Designing a minibinder against a MaoC-like domain-containing protein

How does a small helical protein grip a surface where greasy side chains lie among charges and exposed backbone? Nonpolar groups benefit from being covered, whereas polar groups need new partners if they lose their water. This site on a MaoC-like domain-containing protein from Burkholderiales, built mostly from strands and loops, poses both problems at once.

Target sequence: MGQPIVVDQSAIDTFGDVVHDRQWIHVDPVRAAAESPFGTTIAHGLLTLSLITGWYHQLFEFPGRKLALNYGFDKVRFPAPVPSGSALVGSFRLARVDELGPDEARCLWEVDVRVAGAERPAMVAEWLMQLRY

Starting 68-residue binder: SEEKYYSEMIKLFFKVLKKLAERSDESSQEEVAEVAEAFALYAEEKDLKEAIEILKEKLKELEEEEKQ

Here is the predicted structure of the unmutated complex.
Amino acid sequence: MGQPIVVDQSAIDTFGDVVHDRQWIHVDPVRAAAESPFGTTIAHGLLTLSLITGWYHQLFEFPGRKLALNYGFDKVRFPAPVPSGSALVGSFRLARVDELGPDEARCLWEVDVRVAGAERPAMVAEWLMQLRY
Amino acid sequence: SEEKYYSEMIKLFFKVLKKLAERSDESSQEEVAEVAEAFALYAEEKDLKEAIEILKEKLKELEEEEKQ
């Protein structure tokens, strides 16, 4: 249950520069309005995915924690686009905890990211985070 | 020693999280965030024995609810 994050055109442009993906569907509002099947620019799917780390740190901010490792994903899907200017809401469900040792566990998070109020998620994922104390 | 108490606290914390993860209801998922927040507070204050007792009690409650 993360706080909403607005993904505006400035954020999309910045991400496109960082990842070297400046396709017009993401970064050209005039052309997107005229030619895109979505009628506006849309965020990169991977931008939407990358936002989950901020929400995660709100759940597990522990002084003295040695390490939280982004181990990987079992699944990532992008069922719906994210129009520029959308407010995104991230939801997390802890689905499994595998104890790897006395001070280490691997957590499976079921992640749902959606435009606020939307019936379909913009992204769903099975996210593996390792906690080491 | 403090290292012993710290290790026990972490072990119990993981066991509580594991039990909460096995439950599908929304209330149990809300407890995940609450337990994480409480754990952080006790770890910061270095009140390890109290944290251990609280975690043991929570684990007992979750185990007893499984028998229902």
């Amino acid at each position: 249950m993360g706080q909403p994050i607005v993904v505006d055109q400035s954020a999309i442009d910045t991400f496109g520069d960082v990842v070297h993906d400046r396709q017009w569907i993401h970064v050209d509002p005039v052309r997107a309005a005229a030619e895109s099947p979505f009628g506006t620019t849309i965020a990169h799917g991977l931008l939407t995915l990358s936002l989950i780390t901020g929400w995660y740190h709100q759940l597990f901010e522990f002084p003295g924690r040695k390490l939280a490792l982004n181990y990987g994903f079992d699944k990532v899907r992008f069922p719906a686009p994210v129009p520029s200017g959308s407010a995104l809401v991230g939801s997390f469900r802890l689905a499994r905890v595998d104890e790897l040792g006395p001070d280490e566990a691997r957590c499976l998070w079921e992640v749902d990211v959606r435009v606020a109020g939307a019936e379909r998620p913009a992204m769903v994922a099975e996210w593996l985070m390792q906690l080491r104390y | 020693s403090e290292e012993k108490y710290y290790s026990e606290m972490i072990k119990l914390f993981f066991k509580v999280l594991k039990k909460l993860a096995e439950r599908s209801d929304e209330s149990s998922q809300e407890e995940v965030a609450e337990v994480a927040e409480a754990f952080a507070l006790y770890a910061e204050e270095k009140d390890l024995k109290e944290a251990i007792e609280i975690l043991k009690e929570k684990l007992k409650e979750l185990e007893e609810e499984e028998k229902q």

All structures and outcomes here come from computed predictions of the interface, and no affinity has been measured. Each mutant is made from, and compared with, the working design, meaning the best binder so far. Edited residues always belong to the binder.

1. Q: S28, on helix 2, makes no lasting contact with the target. What does S28Q do? A: The modelled interface improves, and S28Q enters the working design. Q28 lies against target R93 and L94 and hydrogen-bonds to the L94 backbone, while binder R23 gains a backbone hydrogen bond to R93. Glutamine probably spans a gap that serine cannot.

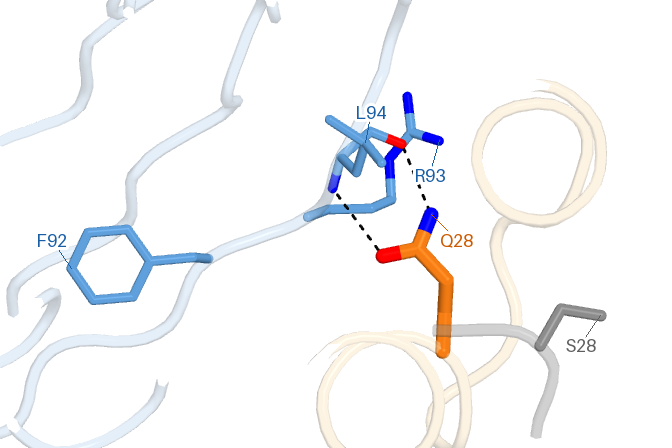
S28Q beside target F92, R93 and L94, with the old side chain gray, the new one orange and target residues blue. Throughout, dashed lines are the polar contacts of just the one model drawn; the text counts only contacts that most of the models share.

2. Q: On helix 1, I10 touches target D103 and Y133, F13 meets target F62 and Y133, and A21 sits against target L94, A95 and R96. How does I10V/F13E/A21L fare? A: It is far less likely to bind, by the model, and no reliable pose emerges. A charge among aromatic rings or crowding at position 21 could be responsible.

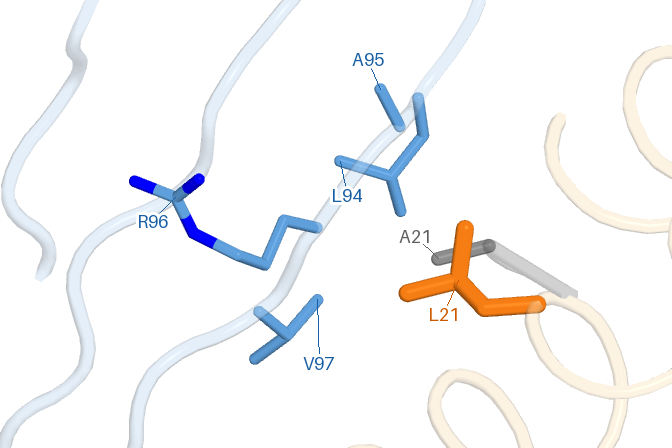
A21L with target L94, A95, R96 and V97.

3. Q: What about I10V/S24G/E37A? I10 contacts target D103 and Y133, loop residue S24 rests on target R93, and E37 in helix 2 grazes target E61. A: This mutant is expected to be a weaker binder. V10 keeps both partners, but G24 hardly reaches R93, A37 has no steady partner, and binder R23 loses its hydrogen bond. Glycine may loosen the loop, though its effect is not isolated.

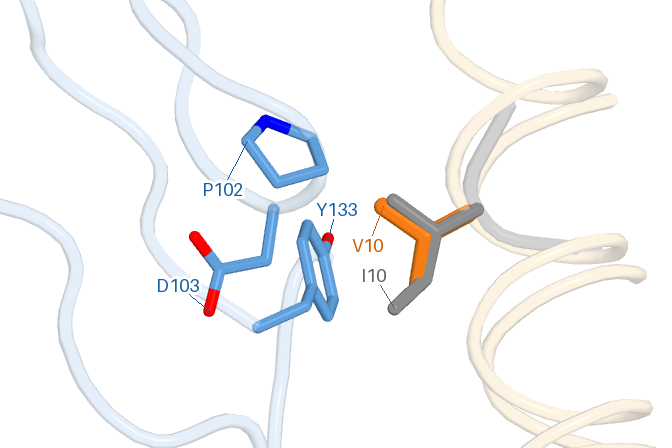
I10V near target P102, D103 and Y133.

4. Q: Y6 in helix 1 leans on target Y133, Q28 holds target R93 and L94, and A40 in helix 2 meets target P63. What follows from Y6R/Q28S/A40R? A: The modelled interface deteriorates. R6 only brushes target G64 and Y133, S28 falls out of contact, and R40 stays on P63. Undoing the helpful glutamine probably explains at least part of the loss.

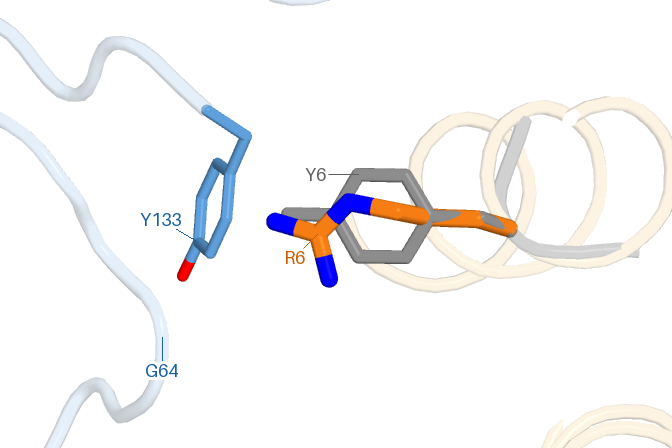
Y6R alongside target G64 and Y133.

5. Q: F13 contacts target F62 and Y133, while F14 nestles among target E99, D103, E104, A105 and Y133. A43 in helix 2 has no steady partner. What does F13V/F14D/A43L bring? A: A much weaker binder is expected, and it cannot be placed with confidence. Losing two rings while pointing aspartate at an acidic patch is a plausible cause.

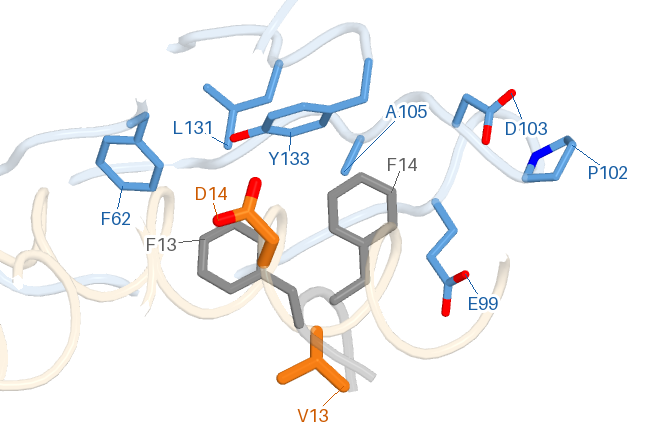
F14D and F13V laid onto the earlier design's pose, with target F62, E99, D103, A105 and Y133.

6. Q: Suppose F13A alone removes the ring that meets target F62 and Y133. What happens? A: Binding becomes less likely, by the model. A13 makes no lasting contact, and binder R23 and S24 both let go of target R93. Alanine seems too small to cover this nonpolar patch.

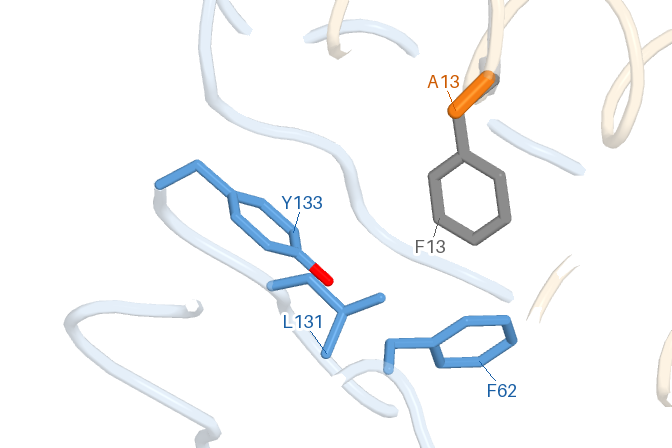
F13A facing target F62, L131 and Y133.

7. Q: F14 lies between the target's acidic loop and Y133, L17 in helix 1 touches target L94, and R23 makes a backbone hydrogen bond to target R93. Where does F14D/L17Y/R23L lead? A: The modelled interface deteriorates sharply, leaving no trustworthy pose. F14D also appears in mutant 5, which casts suspicion on it, although the bulkier Y17 or the loop edit could contribute.

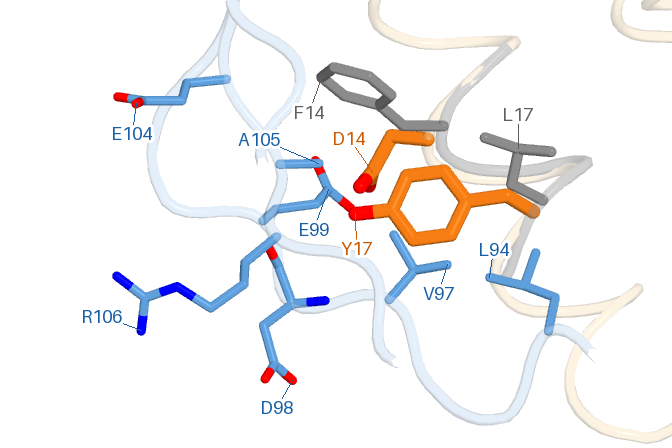
F14D and L17Y laid onto the earlier design's pose, near target L94, V97, E99, E104 and A105.

8. Q: On helix 2, A36 touches target F62 and F39 touches target Y133, while L48 on helix 3 has no steady contact. How does A36T/F39V/L48Y compare? A: It is expected to be a stronger binder, and all three edits join the working design. T36 stays on F62, V39 and binder F13 trade Y133 for target P63, and Y48 remains off the interface. The fit around F62 and P63 may be closer, but no single edit can take the credit.

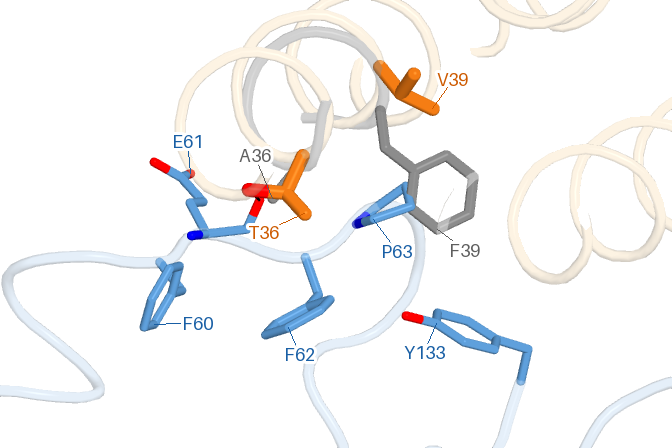
A36T and F39V with target F60, E61, F62, P63 and Y133.

9. Q: F14 still sits by the target's acidic loop, R23 bonds to target R93, and A40 now contacts target E61 and P63. What is the effect of F14R/R23Q/A40V? A: By the model, binding is far less likely. R14 keeps target Y133 and hydrogen-bonds to the backbone of target G101 and P102, but gives up the ring's other contacts. Q23 skims R93, V40 adds target F62, and binder V32 leaves target L94. The new hydrogen bonds may be poor compensation for the lost packing.

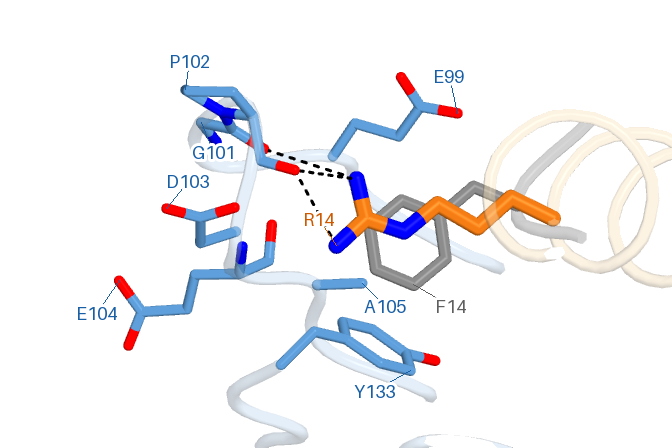
F14R among target E99, G101, P102, D103 and Y133.

10. Q: E37 only grazes target E61. What does E37A do by itself? A: The modelled interface is about as good as before, and the working design stays. A37 also makes only glancing contact, so the glutamate apparently matters little. This points to I10V or S24G as the trouble in mutant 3.

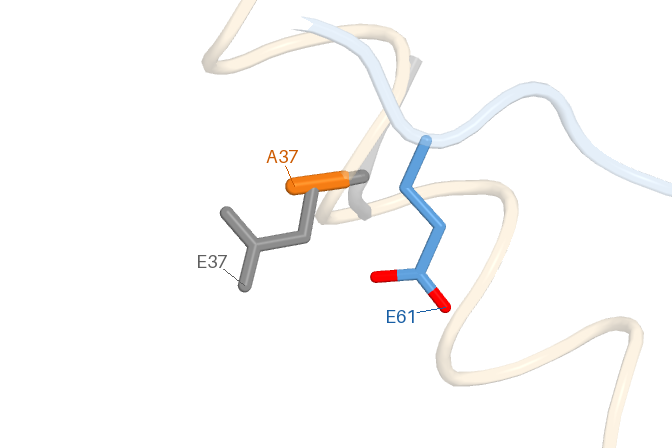
E37A opposite target E61.

11. Q: I10 touches target Y133, Q28 bonds to the backbone of target L94, and Q29 rests on target F60 while bonding to the backbone of target F92. How does I10V/Q28V/Q29E turn out? A: A weaker binder is expected. V10 keeps Y133, and E29 hydrogen-bonds to the backbone of target M1 and F92, but V28 scarcely reaches target R93 and L94. The lost hydrogen bond at position 28 is a likely cost, though the edits are not separated.

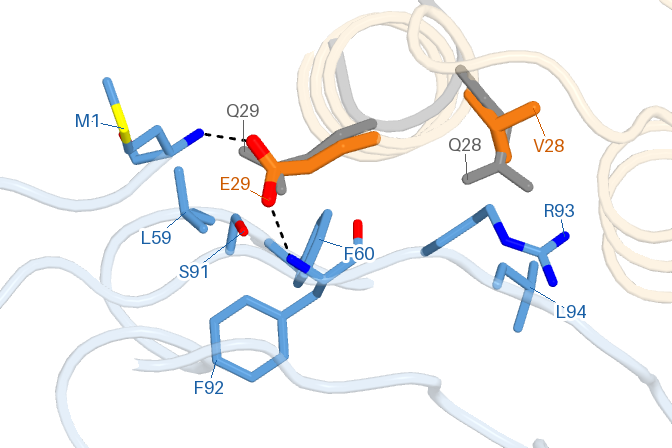
Q29E and Q28V with target M1, F60, S91, F92, R93 and L94.

12. Q: F13 now lies on target F62 and P63. What comes of F13L? A: The mutant is about as likely to bind, by the model, and the working design keeps F13. L13 contacts target P63 and Y133, while binder L17 picks up F62. Set beside F13A, this suggests that the position needs nonpolar bulk more than aromaticity.

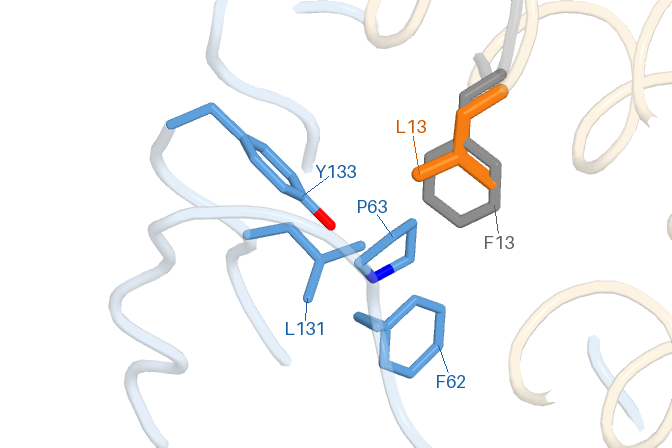
F13L beside target F62, P63, L131 and Y133.

13. Q: Q28 lies against target R93 and L94 and bonds to the L94 backbone. What does Q28M, a side chain of similar length, do? A: The modelled interface deteriorates. M28 touches both residues but lacks the hydrogen bond, and binder K18, R23 and V32 each lose a contact. Reach alone appears insufficient without glutamine's amide.

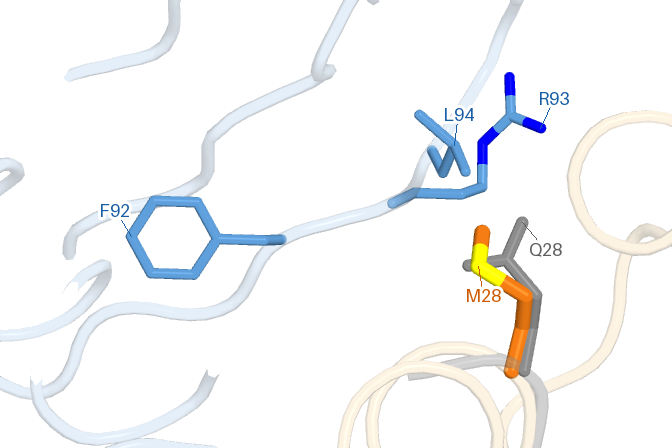
Q28M against target F92, R93 and L94.

14. Q: K18 in helix 1 touches target V97 and forms a salt bridge with target E99. A21 sits on target L94, A95 and R96, and V32 in helix 2 meets target F60 and L94. What results from K18G/A21S/V32D? A: The mutant is expected to be a far weaker binder, with no dependable pose. Removing the salt bridge, putting glycine in a helix and surrounding L94 with polar groups could each contribute.

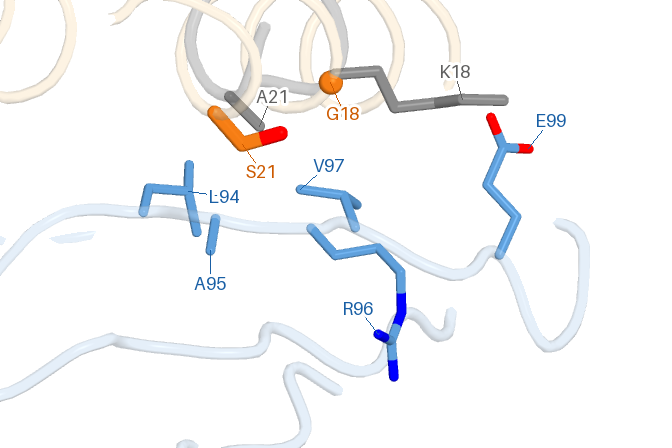
A21S and K18G laid onto the earlier design's pose, with target L94, A95, R96, V97 and E99.

15. Q: What if E37H replaces the glutamate that brushes target E61? A: Predicted binding is essentially unchanged, and the edit is not carried forward. H37 does hydrogen-bond to E61, but a bond at the rim may gain little over bonds to water.

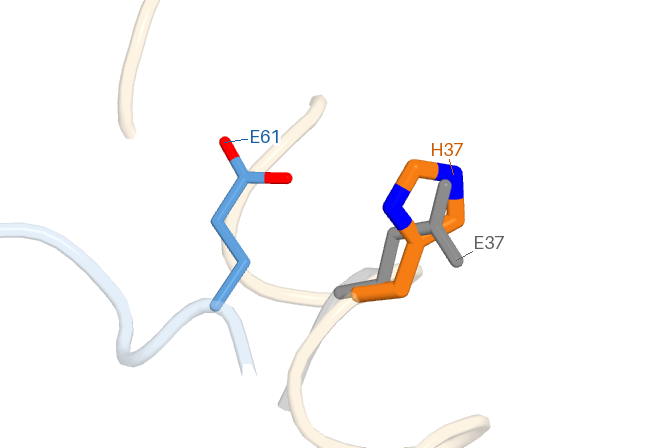
E37H next to target E61.

16. Q: T36 rests on target F62. How does T36K fare? A: The modelled interface deteriorates badly. K36 spreads across target F60, E61 and F62, while binder F13 loses target P63 and binder A40 loses E61. A long, charged side chain probably fits poorly here and disturbs its neighbours.

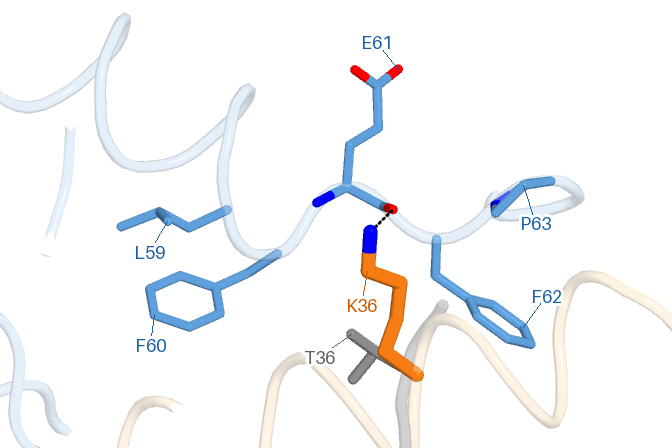
T36K with target L59, F60, E61, F62 and P63.

17. Q: Q29 contacts target F60 and the backbone of target F92, whereas E45 on helix 2 and I54 on helix 3 have no steady target partners. What does Q29E/E45Q/I54Y do? A: It is far more likely to bind, by the model, and becomes the working design. E29 hydrogen-bonds to the backbone of target M1 and F92 and lies against target F60 and S91, while binder F13 regains target Y133. The added bond may help, now that Q28 is present as it is not in mutant 11. The other two edits could also act through the binder's fold or charge.

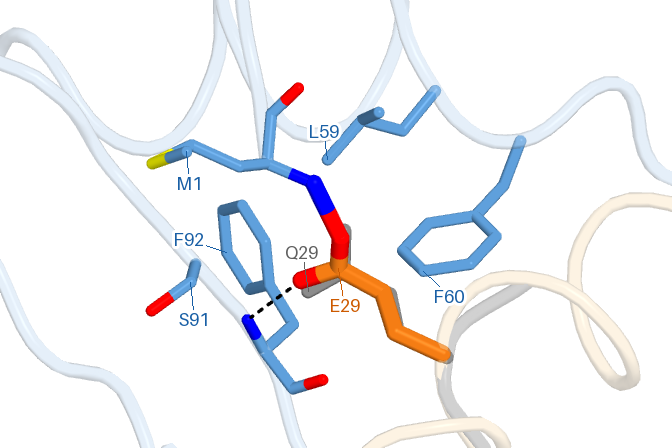
Q29E among target M1, L59, F60, S91 and F92.

18. Q: Y6 leans on target Y133, V32 on target F60 and L94, and T36 on target F62. What happens with Y6M/V32I/T36L? A: Expect a much weaker binder on these predictions. M6 has no lasting contact and binder R23 loses its hydrogen bond, although I32 adds target W109 and L36 adds F60. Crowding along helix 2 would agree with T36K, but losing the tyrosine may also matter.

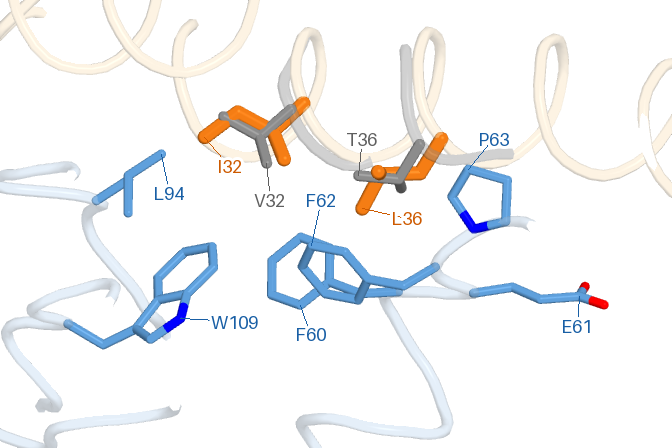
V32I and T36L near target F60, F62, L94 and W109.

The best design overall is mutant 17, which carries S28Q/Q29E/A36T/F39V/E45Q/L48Y/I54Y. It is expected to be a far stronger binder than the starting design, and its interface is predicted with confidence.

Final sequence: SEEKYYSEMIKLFFKVLKKLAERSDESQEEEVAEVTEAVALYAEQKDYKEAIEYLKEKLKELEEEEKQ

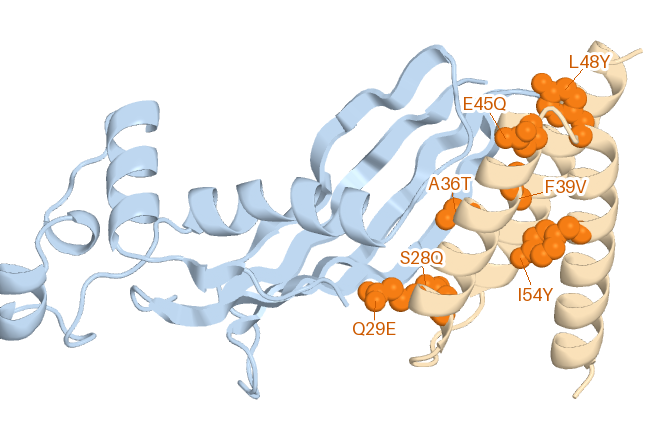
The final complex, with the target pale blue, the binder pale orange and side chains that differ from the start as orange spheres.

What does this target want? On binder helix 1, the predictions favor a largely nonpolar face: Y6 and I10 against target Y133, phenylalanine or leucine at 13 near target P63, and F14 beside the target's acidic loop. Binder L17 and a small A21 cover target L94, and binder K18 pairs with target E99. Apart from position 13, these preferences rest on contacts and combined edits.

On helix 2, the predictions favor polar side chains that reach the target's backbone, most clearly Q28 at target L94 and probably E29 at target M1 and F92. Compact binder residues V32, T36, V39 and A40 suit the target stretch from F60 to P63, while position 37 accepts glutamate, alanine or histidine. They argue against alanine at 13, losing the amide at 28 and lysine at 36, and more tentatively against charges at 13, 14 or 32 and extra bulk at 21 or 36.